The target is a helix-turn-helix type 11 domain-containing protein from Lachnospiraceae, or possibly one domain of it.

Here is its sequence: MDTAHRRMEIISILSVKRHITSRELAWELGVTMCTIHHDIFVLSFDYPIYTKPGCCGGVFITENYKPYTTCITSFLHYNK

The site is largely helical, with an adjoining loop and strand. Our binder is an antibody Fv, with a heavy chain, HC, and a light chain, LC.

We start from this design: VH: QVQLVQSGAEVKKPGSSVKVSCKASGGSLDLRYISWVRQAPGQGLEWMGSIRLRIGFLNYAQKFQGRVTITADESTSTAYMELSSLRSEDTAVYYCARWTDDTLPHWGQGTLVTVSS VL: DIQMTQSPSSVSASVGDRVTITCRASQGIIFFLNWYQQKPGKAPKLLIYAAYFLQSGVPSRFSGSGSGTDFTLTISSLQPEDFATYYCQQVQPSGTFGQGTKVEIK

Numbering is sequential along each chain, and residues without an HC or LC label belong to the target. The helical surface offers H37, H38, two phenylalanines, F41 and F45, and the acidic D46. Then come Y47 and P48 in the loop, and I49 to T51 in the strand.

We compare each mutant with the best design so far, the incumbent. Every structure, and every verdict on whether binding rises, falls or holds, is computed rather than measured.

## Mutant 1

LC Y52H is predicted to render the binder neither more nor less potent. The tyrosine rests against H37 and hydrogen-bonds to it, while histidine finds no lasting partner, so that contact looks dispensable. We keep the starting design.

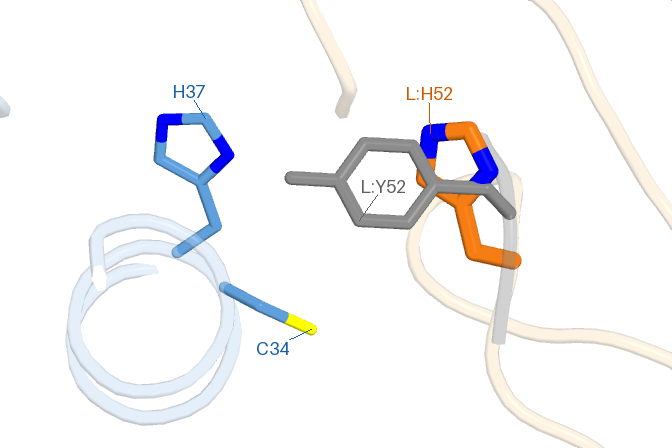
LC Y52H near C34 and H37, with the old side chain in gray, the new in orange and target residues in blue. Throughout, dashed lines are the polar contacts of just the one model drawn; the text counts only contacts that most of the models share.

## Mutant 2

With LC F31A, N34T and F53V, the modelled complex seems about as tightly bound. Removing the two rings gives up packing on C34, H37, H38 and I40, while the threonine settles against F41. The contacts don't explain why this costs so little. The incumbent stays.

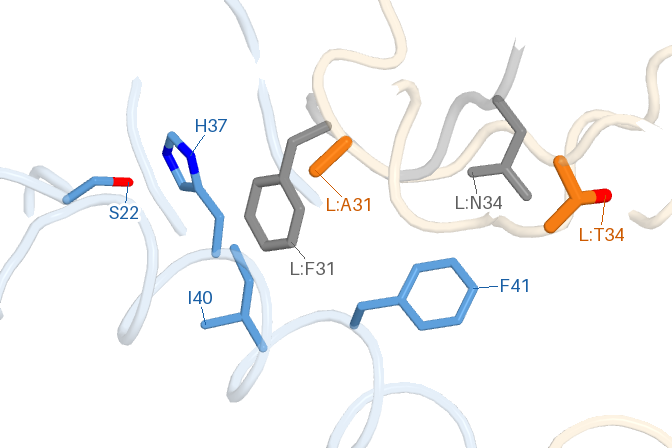
LC F31A and N34T beside the target's H37, I40 and F41.

## Mutant 3

Predicted binding after HC R52N is, tentatively, unchanged. Arginine hydrogen-bonds to the backbone of S44 and leans on F45. In a shifted pose, asparagine bonds to the backbone of F45 instead, and LC V91 picks up that residue. It looks like an even trade, and we leave it behind.

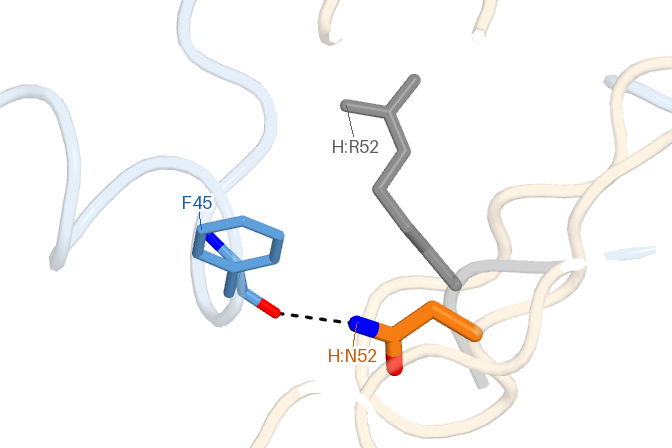
HC R52N next to the target's F45.

## Mutant 4

For LC I29S, N34L and Y49M, the computed affinity class is unaltered, and so is the incumbent. Serine gains a hydrogen bond to T51, and leucine meets F41. Methionine loses the tyrosine's hydrogen bond to H38 but still covers H38 and F41. Two other contacts with F41 disappear, so gains and losses may cancel.

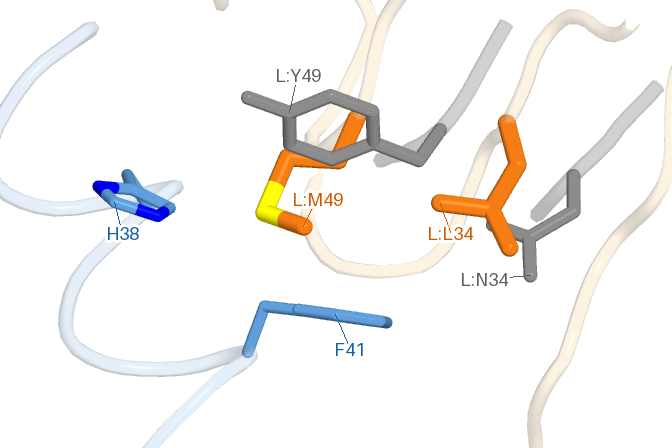
LC Y49M and N34L against the target's H38 and F41.

## Mutant 5

HC Y33L is predicted to make the binder far more potent. Both side chains lie against F45, but the pose moves: HC R52 now reaches D46 and Y47, and the backbone of LC I30 hydrogen-bonds to T51. Perhaps the smaller hydrophobe lets both chains seat better. This becomes our incumbent.

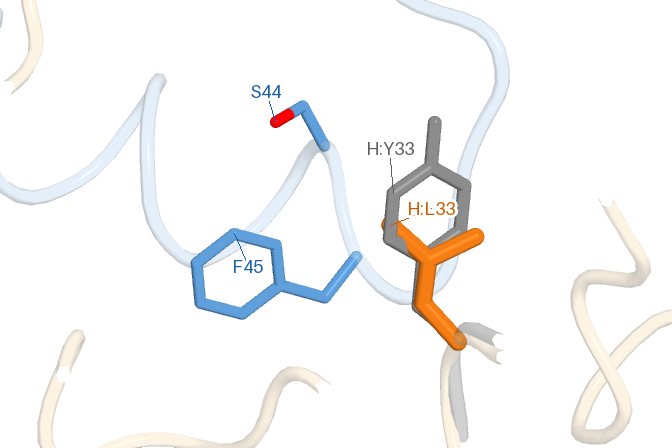
HC Y33L beside the target's S44 and F45.

## Mutant 6

With LC Q92Y, the predicted complex seems much more loosely bound. In the incumbent, this glutamine lies along Y50 and T51, hydrogen-bonding to both the backbone and side chain of T51. Tyrosine yields no reliable pose, plausibly because a bulky ring cannot reproduce the amide's fit to the strand. We keep glutamine.

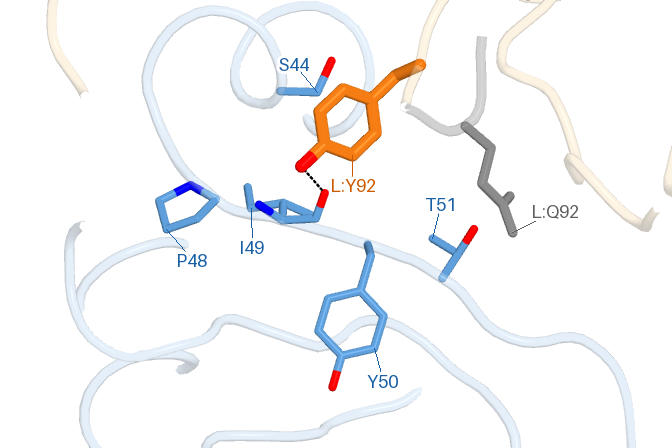
LC Q92Y by the target's I49, Y50 and T51.

## Mutant 7

Expected binding after HC R32G, HC R52K and LC I30D: improved, tentatively. Glycine replaces a salt bridge to D46 with a hydrogen bond from its own backbone. Lysine keeps the bond to the S44 backbone and adds one to that of Y47. Aspartate holds T51 but lets go of the target's K52 and P53.

HC R54 also swaps its D46 salt bridge for a backbone bond. Backbone recognition may suit this stretch, though we cannot credit any one substitution. All three go forward.

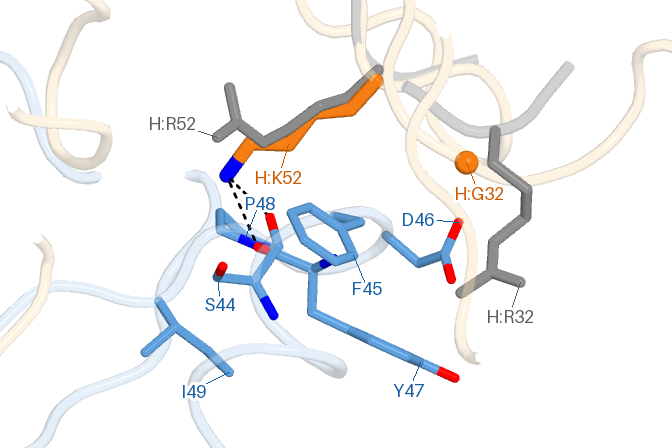
HC R52K and R32G along the target's S44 to I49.

## Mutant 8

For HC R54D, HC I55Y and LC N34W, predicted affinity is severely compromised. The original residues touch D46 and Y47, P48, and F41 respectively, and the mutant cannot be placed with confidence. An acid near D46 could be repelled, and the two large rings could crowd the interface. We discard it.

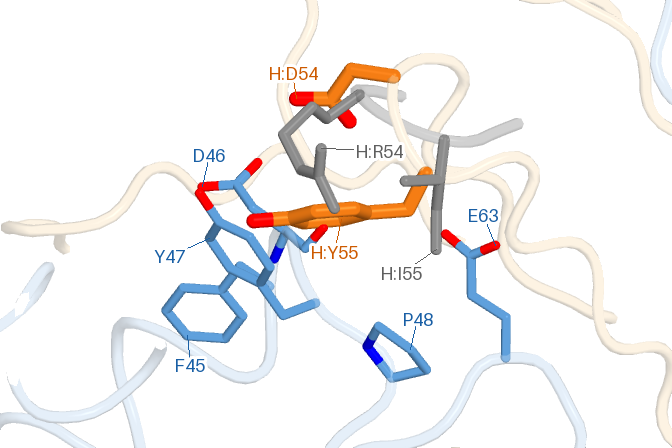
HC I55Y and R54D near the target's D46, Y47 and P48.

## Mutant 9

HC G32R, I55L and F57E render the binder far less potent in the prediction. Arginine recovers its salt bridge to D46, leucine extends from P48 to D46 and Y47, and HC position 57 stays out of steady contact. But the backbone-mediated bonds at HC 32 and HC 54 vanish, as does the one from HC K52 to Y47. That may outweigh the salt bridge, and the incumbent holds.

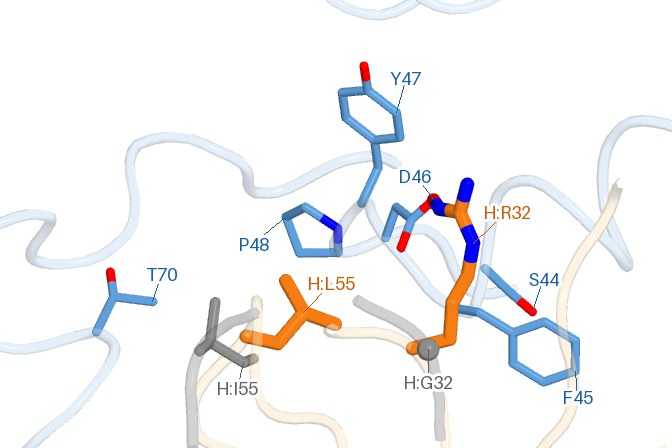
HC I55L and G32R around the target's D46, Y47 and P48.

## Mutant 10

With HC I55L, HC D101E and LC Q92Y, the modelled complex seems far looser. Leucine again spans D46 to P48, while glutamate brings its negative charge close to D46. Tyrosine abandons glutamine's bond to the I49 backbone for contacts with S44 and Y78. HC G32 and HC K52 also lose their hydrogen bonds, leaving several possible causes. None of these substitutions is kept.

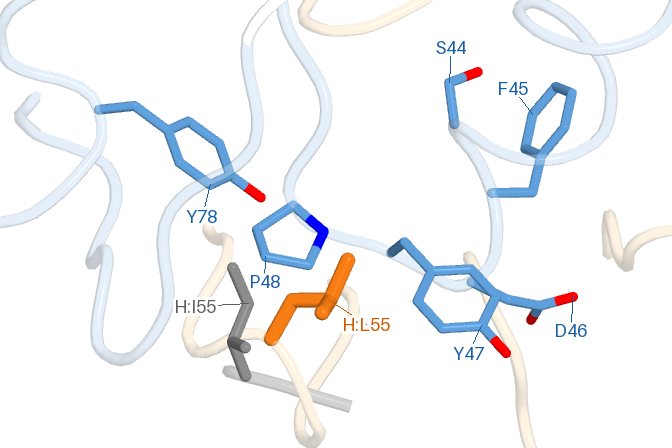
HC I55L with the target's D46, Y47 and P48.

## Mutant 11

Computed binding after HC T100N, LC F32L and LC Y49R is sharply reduced, with no trustworthy pose. The threonine only grazes F45, but both aromatics press on F41 and nearby residues. Shrinking one and charging the other may spoil that nonpolar packing. We stay with the incumbent.

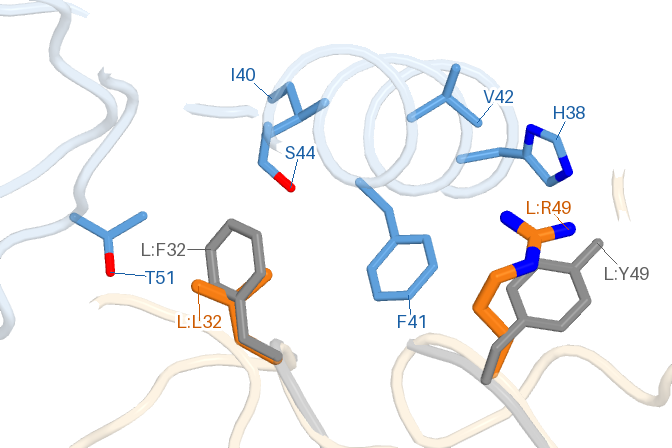
LC Y49R and F32L near the target's H38, I40, F41 and T51.

## Mutant 12

The predicted affinity class for LC Y49Q: heavily compromised. Glutamine preserves the hydrogen bond to H38 and the contact with F41, but no longer packs against H38. As the pose shifts, HC W99 leaves F41 and HC R54 loses its backbone bond. Methionine, tolerated in mutant 4, keeps the packing without the hydrogen bond, so nonpolar coverage seems to matter more. Tyrosine stays.

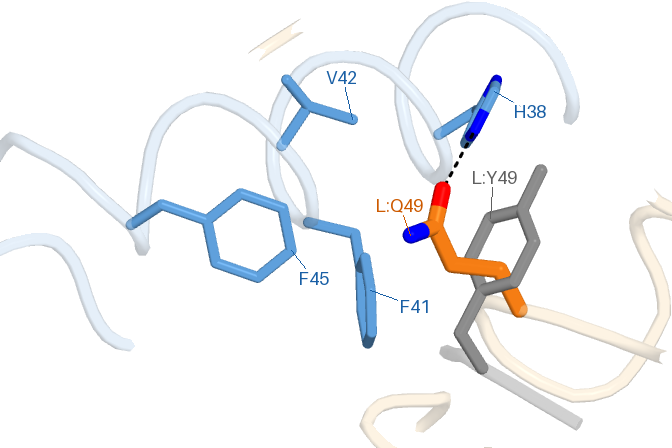
LC Y49Q beside the target's H38 and F41.

## Mutant 13

HC L31I, HC G32L and LC Q92R are expected to leave the binder much less potent. In the incumbent, the leucine brushes D46, the glycine bonds to it, and the glutamine bonds to the I49 backbone. No dependable pose emerges, so crowding at the last two positions is only a guess. We set this mutant aside.

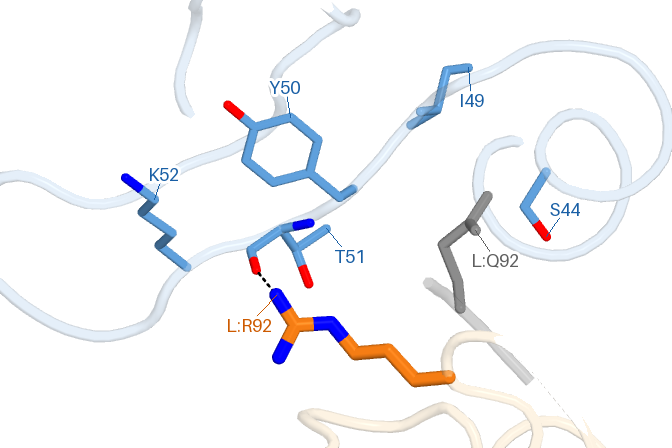
LC Q92R alongside the target's I49 to K52.

## Mutant 14

With LC F32H, Y49F and F53D, the computed complex seems more loosely bound. Histidine hydrogen-bonds to T51 but gives up packing on I40, F41 and T51. The new phenylalanine retains tyrosine's packing without its bond to H38, and aspartate scarcely reaches C34 and H38. Lost hydrophobic contact is a likely cause, and the incumbent stands.

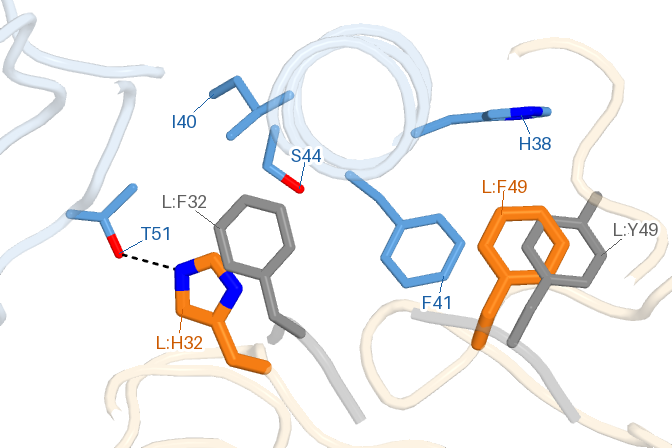
LC F32H and Y49F among the target's H38, I40, F41 and T51.

## Mutant 15

Predicted binding after HC D101E, LC F32W and LC Y52K is, tentatively, improved. Tryptophan keeps phenylalanine's contacts with I40, F41 and T51, adds S44, and hydrogen-bonds to T51. Glutamate, like the aspartate before it, only skims R7 and V42, while lysine largely releases C34 and H37. The indole, offering both a broad face and a donor, is an appealing explanation, but it is not tested alone. All three join the incumbent.

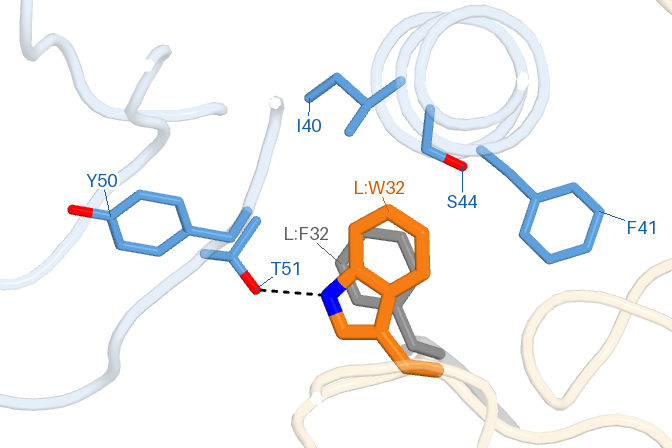
LC F32W with the target's I40, F41, S44 and T51.

## Mutant 16

For HC L31E, I55L and L58Y, modelled affinity is essentially unaltered. Glutamate replaces packing on D46 with a nearby like charge, leucine eases away from Y47 and P48, and HC position 58 makes no stable contact either way. HC R54 regains its salt bridge to D46, which may compensate. The incumbent remains.

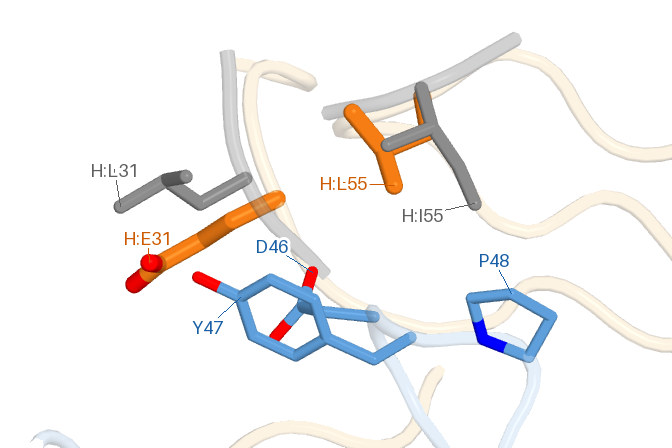
HC I55L and L31E near the target's D46, Y47 and P48.

## Mutant 17

HC L31T, K52D and R54E are predicted to render the binder far less potent. The original residues together grip S44 through Y47, and the mutant has no convincing pose. Turning two bases into acids beside D46 probably brings repulsion, and it removes lysine's hydrogen-bond donor. We do not take it forward.

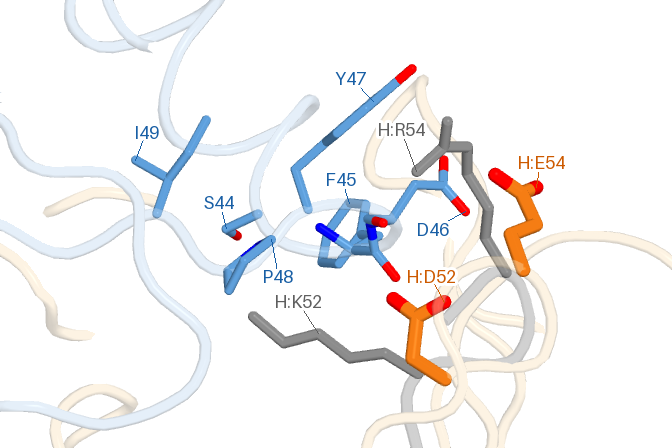
HC R54E and K52D along the target's S44 to I49.

## What this target wants

The best design overall is mutant 15, predicted to bind far better than the start, with a confidently modelled interface. It carries HC R32G, Y33L, R52K and D101E, together with LC I30D, F32W and Y52K.

Here is the final sequence: VH: QVQLVQSGAEVKKPGSSVKVSCKASGGSLDLGLISWVRQAPGQGLEWMGSIKLRIGFLNYAQKFQGRVTITADESTSTAYMELSSLRSEDTAVYYCARWTEDTLPHWGQGTLVTVSS VL: DIQMTQSPSSVSASVGDRVTITCRASQGIDFWLNWYQQKPGKAPKLLIYAAKFLQSGVPSRFSGSGSGTDFTLTISSLQPEDFATYYCQQVQPSGTFGQGTKVEIK

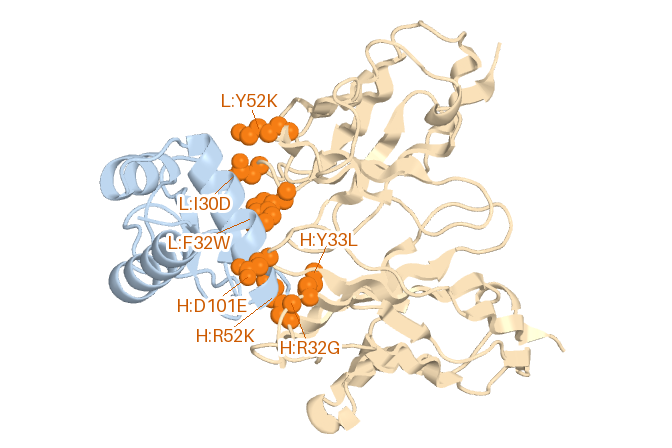
The final complex, with the target in pale blue, the binder in pale orange and side chains that differ from the start as orange spheres.

First, the predictions favor hydrophobic cover for F41 and F45. HC W99 spans both, leucine does much better than tyrosine at HC 33, and a large aromatic at LC 32 links F41 to T51. LC 49 appears to need a side chain that packs against H38 as well as F41.

Second, they favor hydrogen bonds involving backbone: glycine at HC 32 against D46, lysine at HC 52 reaching S44 and Y47, and glutamine at LC 92 on the strand. Arginine at HC 54 adds packing and a complementary charge beside D46.

They argue against acids at HC 52 and HC 54, bulky replacements at LC 92, glutamine or arginine at LC 49, and smaller side chains at LC 32. Of these warnings, only LC Q92Y and LC Y49Q rest on single substitutions, and the rest are inferred from combinations.